Q: The target is an ACT domain-containing protein from Thermoflavifilum, and the binder is a nanobody.

Target sequence: MKKDFSFIVYADNSFGILNRMINAFNRRRIRIRTLMASEDEQNPHTGSAGFILYTTEDMMRKVKPQIEKFIEVDHTHYEEGTTAFYQYLQQLSVEK

Starting nanobody: EVQLVESGGGLVQPGGSLRLSCTTSTSDFSKYSMGWYRQAPGKQRELVASITRKGIARYADSMKGRFTISRDNARNTVFLEMNNLTTEDTAVYYCNARLYLKYGGLESYWGQGTQVTVSS

This is the structural model for those sequences.
Amino acid sequence: MKKDFSFIVYADNSFGILNRMINAFNRRRIRIRTLMASEDEQNPHTGSAGFILYTTEDMMRKVKPQIEKFIEVDHTHYEEGTTAFYQYLQQLSVEK
Amino acid sequence: EVQLVESGGGLVQPGGSLRLSCTTSTSDFSKYSMGWYRQAPGKQRELVASITRKGIARYADSMKGRFTISRDNARNTVFLEMNNLTTEDTAVYYCNARLYLKYGGLESYWGQGTQVTVSS
Repeated sequence: MKKDFSFIVYADNSFGILNRMINAFNRRRIRIRTLMASEDEQNPHTGSAGFILYTTEDMMRKVKPQIEKFIEVDHTHYEEGTTAFYQYLQQLSVEK
Repeated sequence: EVQLVESGGGLVQPGGSLRLSCTTSTSDFSKYSMGWYRQAPGKQRELVASITRKGIARYADSMKGRFTISRDNARNTVFLEMNNLTTEDTAVYYCNARLYLKYGGLESYWGQGTQVTVSS
């Protein structure tokens, strides 16, 4: 029932956006296994975060639109497993 | 593939104003975050302003409230209104369009640039 999900977020790098996302996960009792956040090298006003979340697919279907309702959040993506999270990390390394 | 066409550049006296426009070739314009960058001779390209697809505008600190970015999704166009120009604003101004892909990737497209020259 519970599985690992990669969850990738692109957002305006406003103060507090990361905390609000983490609070949304906590209120739904979604376990965060791993987190990486980074600024965009070309525009530091934007940034991204990758998560490995341990929860159900039903919960992912609920939390994704909740996160996307934040005005700061541009785009989110999730998929089952950890592969997309590690691909996200590799993309951050290549950009340097 | 997205093509970006900048317009509105030119020669202007110090204290003057210009309005730059950037029109895109895509019908999916509302999905893109847009930005204006500039590059003066011998300098690195720098961010001037950006606007998210949801309308959050941000500016480089050095613009001192003189520039305004806006977008018109119906016309697939982003604008940069520049006021109180000085010779330090002389540069090639580039339009940038960014689309975040569902797999964590980024598509980034650049226009050819439009020259802004501030000179007496």

How does this design sit on the target?

A: Numbered sequentially along each chain, rather than by an antibody scheme, the nanobody's CDR2 sets Arg53 against target Asp74 and Arg58 against target Asp12. Between them, its Lys54 and Ile56 meet the target loop around Ile71. In CDR3, Arg98 pairs with target Asp40 and Tyr100 rests against target Tyr10. These structures, and every shift in binding discussed here, are computed by a model rather than measured.

Q: What does Ser33→Asp in the binder's CDR1 do?

A: The mutant scores far below the parent sequence, meaning the best design so far. Ser33 hydrogen-bonds to target Asp74, whereas the mutant cannot be placed reliably. Facing one carboxylate with another probably causes repulsion.

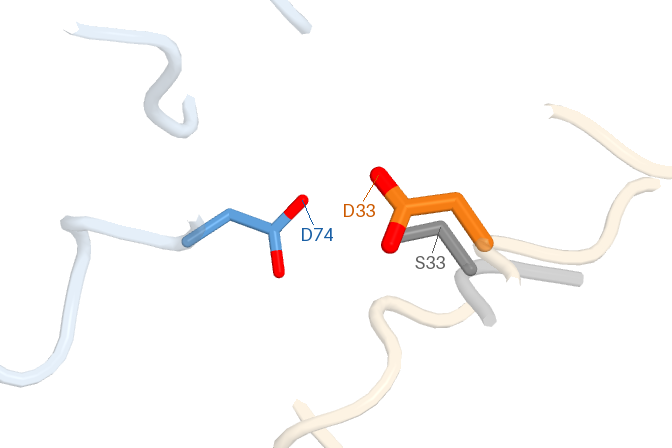
Ser33→Asp beside target Asp74, with the old side chain gray, the new one orange and target residues blue. Only one of the repeated predictions is pictured each time, with dashes for its possible hydrogen bonds; only those that persist from model to model count as bonds in the text.

Q: And Arg53→His, in CDR2?

A: It ranks far worse. Arginine lies against target Asp74, forming a salt bridge and a hydrogen bond to its backbone. With histidine, the binding arrangement is uncertain, perhaps because a shorter, mostly neutral ring cannot reproduce that combination.

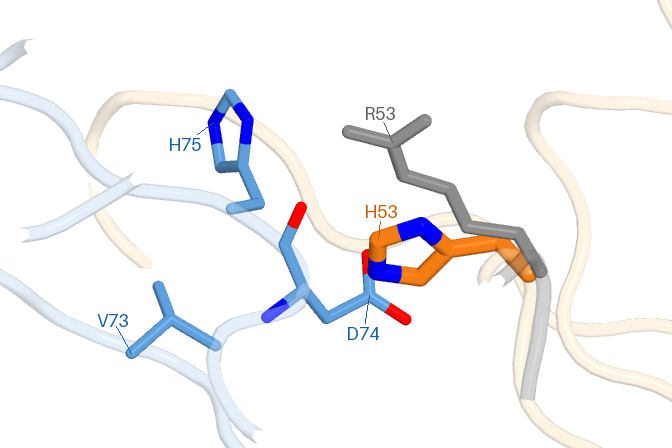
Arg53→His overlaid on the parent's pose, with target Val73, Asp74 and His75.

Q: How does Ile56→Phe fare in the same loop?

A: It is a poorer predicted binder. Ile56 nestles among target Asp12, Ile71 and Glu72, and the mutant has no dependable placement. The larger ring may fit that space badly.

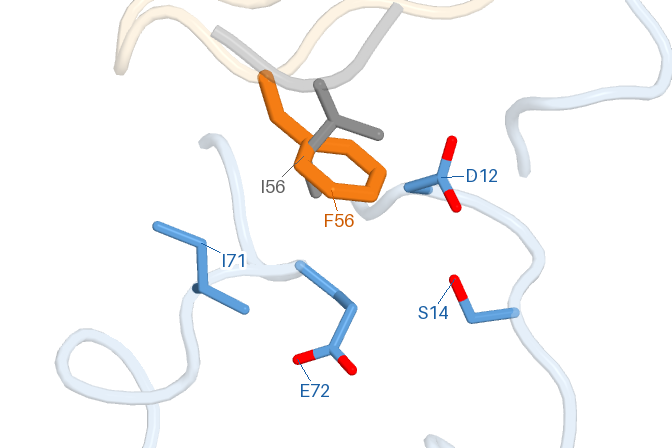
Ile56→Phe among target Asp12, Ser14, Ile71 and Glu72.

Q: What about Tyr100→Val in CDR3?

A: It ranks about level, and the parent sequence stays. Valine keeps tyrosine's contacts with target Tyr10 and His75 but loses Asp74, suggesting that a smaller nonpolar group can do much of the job.

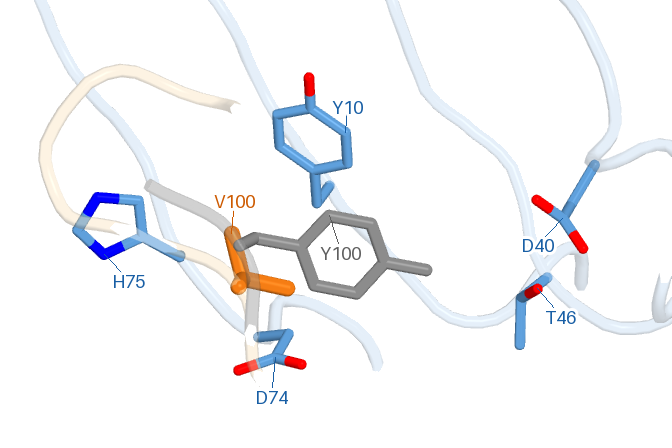
Tyr100→Val with target Tyr10, Asp74 and His75.

Q: Back in CDR2, what happens with Arg53→Tyr?

A: This is predicted to weaken binding greatly. No trustworthy arrangement replaces arginine's hold on target Asp74. Like histidine, tyrosine presumably lacks the right mix of flexibility, hydrogen bonding and charge.

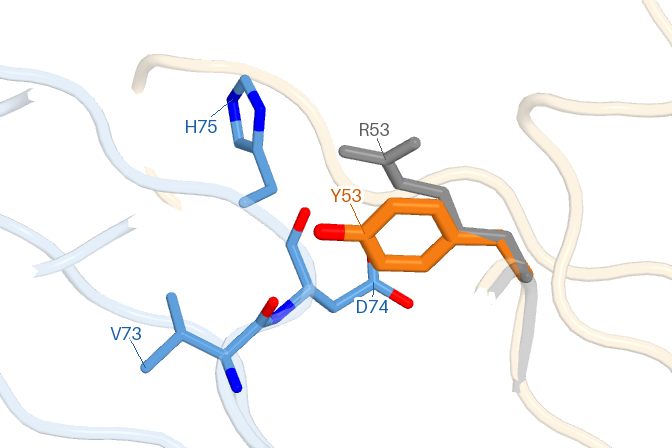
Arg53→Tyr superimposed on the parent's pose, near target Val73, Asp74 and His75.

Q: And Ile56→Asn?

A: The mutant ranks much lower. Its position on the target is unresolved, so isoleucine's contacts with target Asp12, Ile71 and Glu72 have no clear successor. Together with phenylalanine, this suggests that both nonpolar character and shape matter.

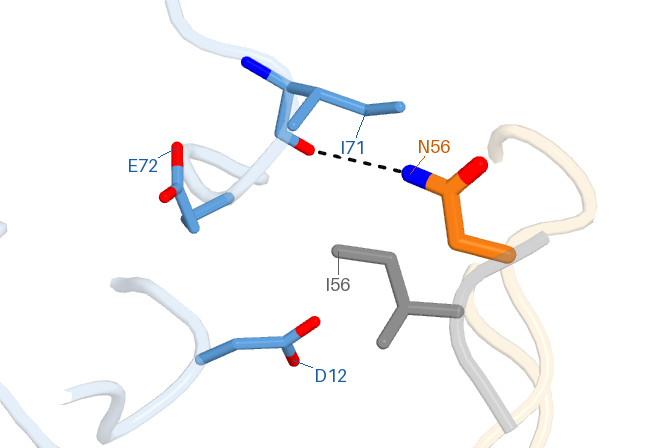
Ile56→Asn next to target Asp12, Ile71 and Glu72.

Q: What comes of combining Tyr100→Phe and Lys102→Gly in CDR3?

A: The pair scores above the parent sequence, and both are carried forward. Phe100, lacking the hydroxyl, keeps target Tyr10 and trades Asp74 and His75 for Thr46. Position 102 loses its backbone hydrogen bond to target His77, with glycine only brushing that area. Elsewhere, binder Tyr37 and Asn96 gain hydrogen bonds to target Gln42. The loop may settle differently, but neither mutation can be credited alone.

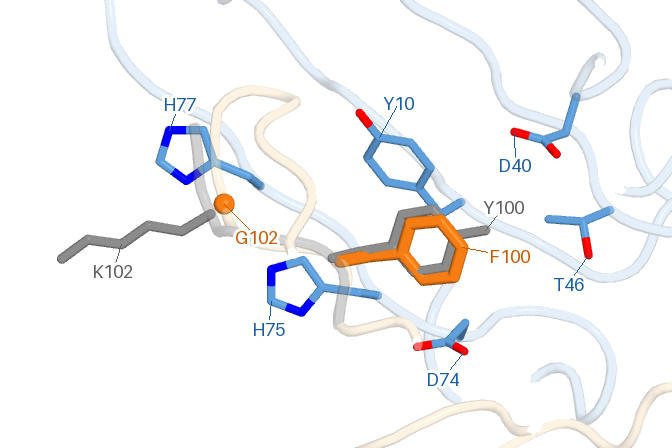
Tyr100→Phe and Lys102→Gly with target Tyr10, Thr46, Asp74, His75 and His77.

Q: How about Thr52→Leu in CDR2 with Gly104→Met in CDR3?

A: The ranking is essentially unchanged, so neither is kept. Where threonine grazes target Asp12, leucine lies against Asp12, Thr46 and Asp74. Methionine, however, loses glycine's backbone hydrogen bond to target Tyr10. Target Asp74 also loses its hydrogen bond with binder Ser33 and its salt bridge with Arg53, though it gains a bond to that arginine's backbone. Gains and losses may cancel.

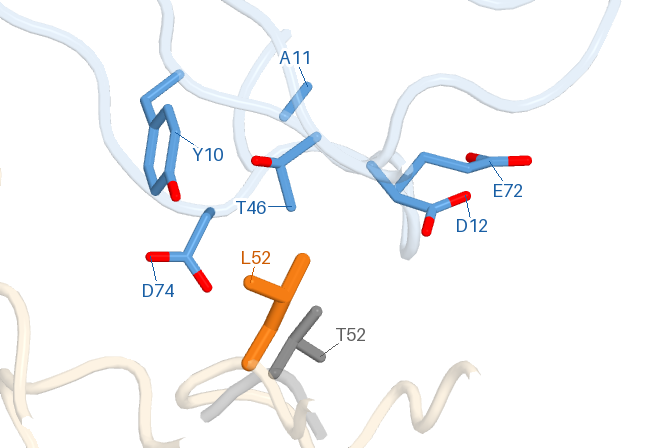
Thr52→Leu with target Asp12, Thr46 and Asp74.

Q: What does Arg58→Asn do in CDR2?

A: It makes a far poorer predicted binder. Arg58 forms a salt bridge with target Asp12, hydrogen-bonds to Ser14 and leans on His45. The mutant yields no reliable complex, plausibly because asparagine is short and uncharged.

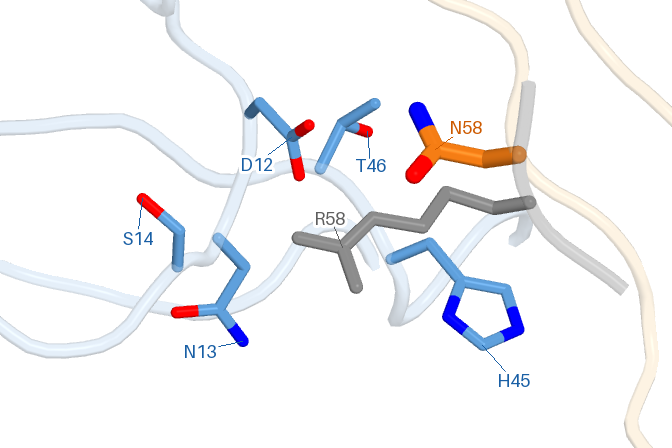
Arg58→Asn facing target Asp12, Ser14 and His45.

Q: And Lys54→Leu, also in CDR2?

A: That scores far below the parent sequence. Lysine donates hydrogen bonds to the target backbone at Glu68, Phe70 and Val73 while lying along Ile71 and Val73. Leucine's side chain cannot donate any, which may explain why the mutant's placement is uncertain.

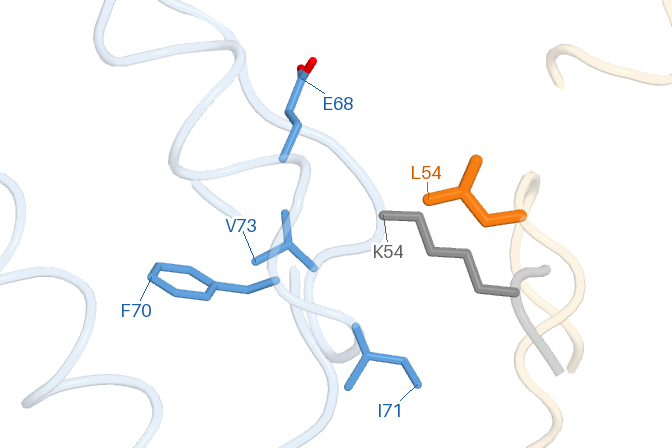
Lys54→Leu beside target Glu68, Phe70, Ile71 and Val73.

Q: Where does Leu106→Arg in CDR3 land?

A: It ranks higher and becomes the parent sequence. Leucine hardly reaches target Glu95, while arginine forms salt bridges with Glu95 and Asp40 and contacts Tyr10. A long, positive side chain seems to suit this acidic neighborhood.

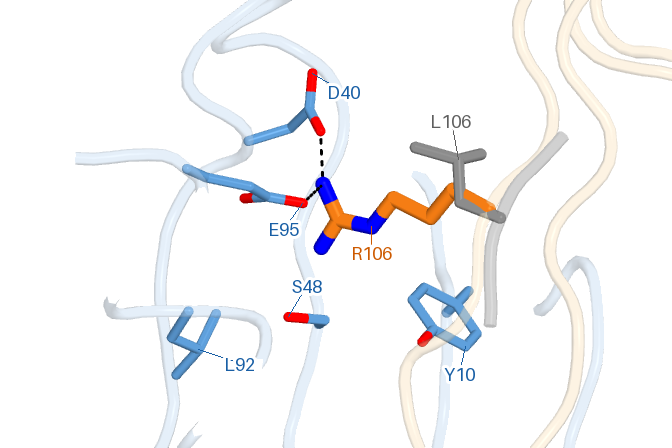
Leu106→Arg with target Tyr10, Asp40 and Glu95.

Q: What about Arg58→Lys in CDR2?

A: The mutant ranks far worse. Although the charge is preserved, no dependable interface emerges. Since asparagine also fares badly, arginine's long reach and broad guanidinium group are probably what let it engage target Asp12, Ser14 and His45 together.

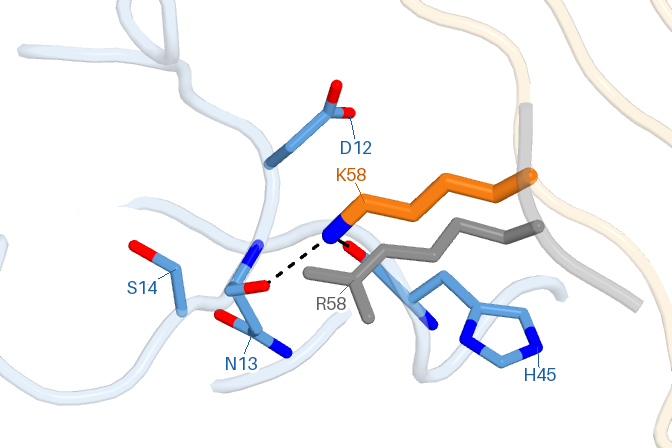
Arg58→Lys near target Asp12, Ser14 and His45.

Q: How does Gly102→Leu in CDR3 compare?

A: It is predicted to weaken binding, so glycine stays. Leucine makes fuller contact with target His77, and binder Tyr103 gains a hydrogen bond to target Glu79. But binder Ser33 loses its bond to target Asp74, and binder Phe100 leaves target Thr46. The added bulk may displace the loop.

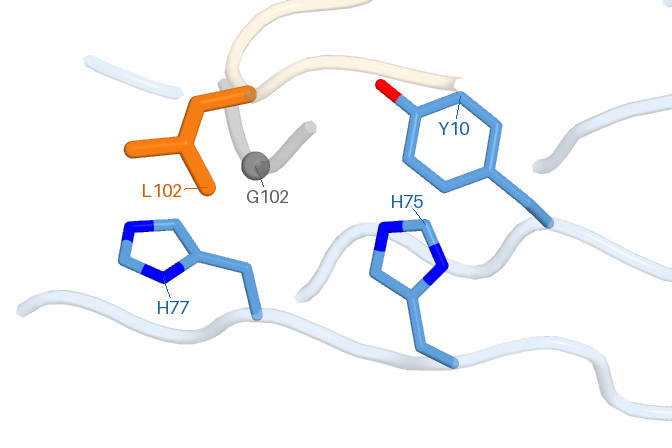
Gly102→Leu alongside target Tyr10, His75 and His77.

Q: And Ser108→Asn, further along CDR3?

A: This is a better predicted binder, and it is adopted. Serine only skims target Gln42, whereas the longer asparagine hydrogen-bonds to it, a likely source of the gain. Meanwhile, binder Tyr103 gains a hydrogen bond to target Gln87, and binder Arg106 loses its salt bridge to target Asp40.

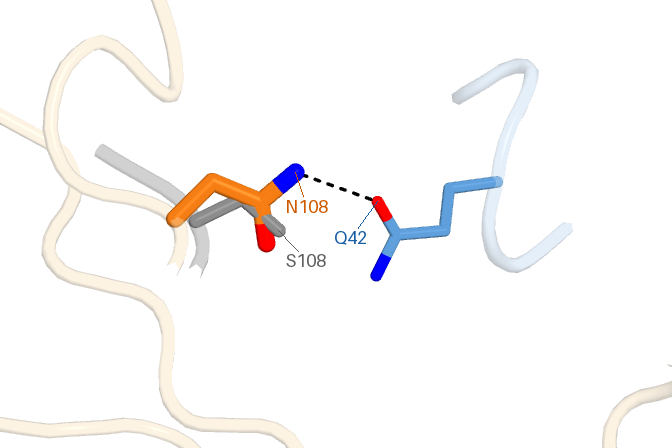
Ser108→Asn beside target Gln42.

Q: What follows from Phe100→His in that loop?

A: It scores below the parent sequence. Phenylalanine here contacts target Tyr10, Thr46 and Asp74, and histidine retains only Tyr10. Binder Ser33 also loses its hydrogen bond, though Arg106 regains target Asp40. Given that valine matches tyrosine, this position may value nonpolar surface more than a ring as such.

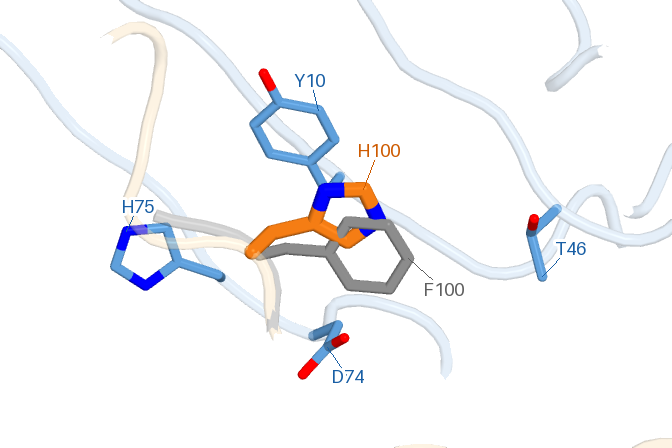
Phe100→His with target Tyr10, Thr46, Asp74 and His75.

Q: What is the effect of Thr52→Asp in CDR2?

A: It ranks much lower. Threonine makes only glancing contact with target Asp12, yet the mutant cannot be positioned with any certainty. Leucine is tolerated here in the earlier double mutant, so the likely problem is negative charge near target Asp12 and Asp74.

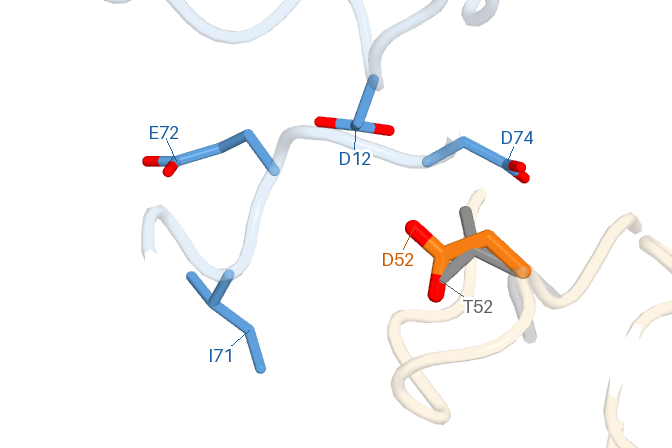
Thr52→Asp laid over the parent's pose, with target Asp12, Glu72 and Asp74.

Q: How does Arg98→Lys in CDR3 turn out?

A: Binding is predicted to weaken sharply. Lysine gives up arginine's salt bridge to target Asp40 and hydrogen-bonds to target Gln42 instead. Binder Tyr37 and Asn96 lose their hydrogen bonds to that glutamine, and binder Trp110 loses its contact with it. Binder Arg106 picks up Asp40, apparently without compensating, so Arg98 may help organize the whole cluster.

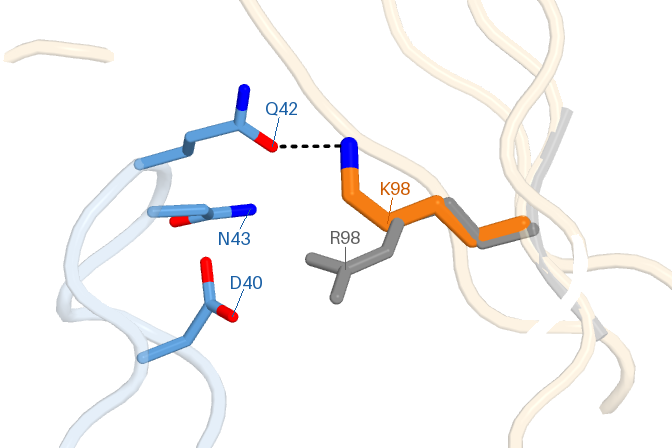
Arg98→Lys near target Asp40, Gln42 and Asn43.

Q: And Arg98→Glu together with Asn108→Glu?

A: This mutant scores far below the parent sequence. Glu108 still hydrogen-bonds to target Gln42, but Glu98 has no salt bridge to target Asp40, which again pairs with binder Arg106. Binder Asn96 and Trp110 lose their Gln42 contacts. Removing arginine and adding acids near Asp40 could both hurt, and the pair does not separate these effects.

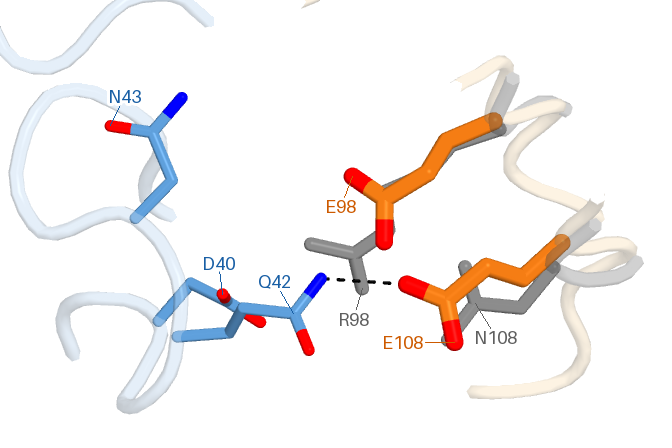
Arg98→Glu and Asn108→Glu with target Asp40, Gln42 and Asn43.

Q: What does Leu101→Tyr do in CDR3?

A: It ranks better and is kept. Either side chain only grazes target His75, so direct contacts do not explain the gain. Nearby, binder Phe100 and the Gly102 backbone engage His75, and binder Tyr103 reaches target Ser6. Gly102 loses a backbone bond to target Tyr10, and Tyr103 leaves target Gln87. The benefit may come indirectly from a shifted loop.

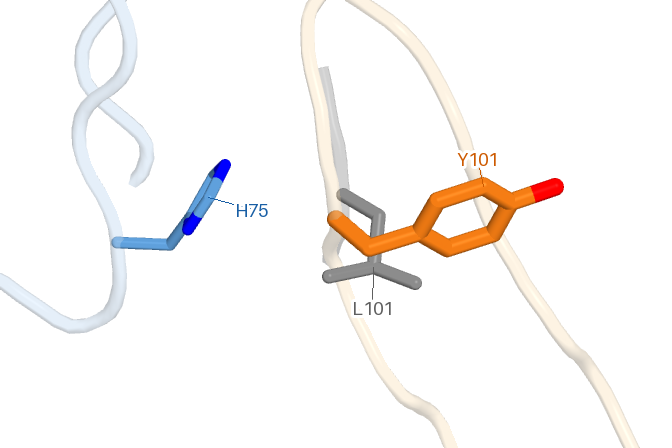
Leu101→Tyr next to target His75.

Q: Which design is best overall?

A: The one carrying Tyr100→Phe, Leu101→Tyr, Lys102→Gly, Leu106→Arg and Ser108→Asn, all in CDR3. It ranks far above the starting design, and its interface is predicted with confidence.

Final sequence: EVQLVESGGGLVQPGGSLRLSCTTSTSDFSKYSMGWYRQAPGKQRELVASITRKGIARYADSMKGRFTISRDNARNTVFLEMNNLTTEDTAVYYCNARLFYGYGGRENYWGQGTQVTVSS

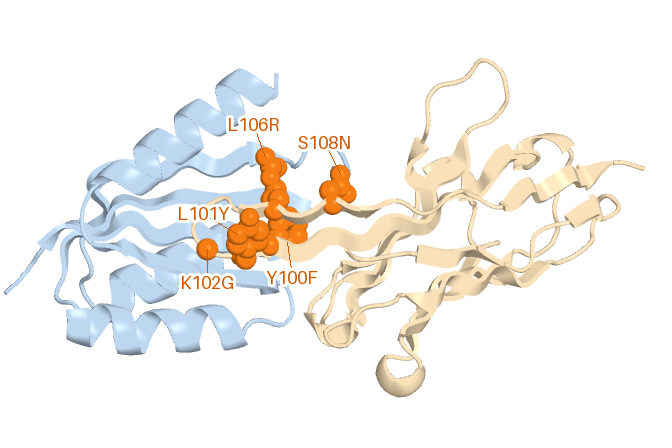
The final complex, with the target pale blue, the binder pale orange and side chains that differ from the start as orange spheres.

Q: So what does this target want from a binder?

A: The predictions favor specific positive side chains: Arg53 at target Asp74, Arg58 at target Asp12, Arg98 at target Asp40, and Lys54 against the backbone around target Phe70. Charge alone appears insufficient, since lysine replaces neither Arg58 nor Arg98. Binder Arg106 adds a further pairing with target Glu95.

They also favor a compact nonpolar residue at binder position 56, a hydrophobic one at 100 against target Tyr10, and hydrogen-bonding partners for target Gln42, supplied by binder Tyr37, Asn96 and Asn108. Tyrosine is preferred to leucine at 101, and glycine to leucine at 102, possibly through loop shape.

The things to avoid are acids at binder positions 33 and 52, near the target's aspartates, histidine at 100, a bulky ring or polar amide at 56, and giving up the basic residues at 53, 54, 58 and 98.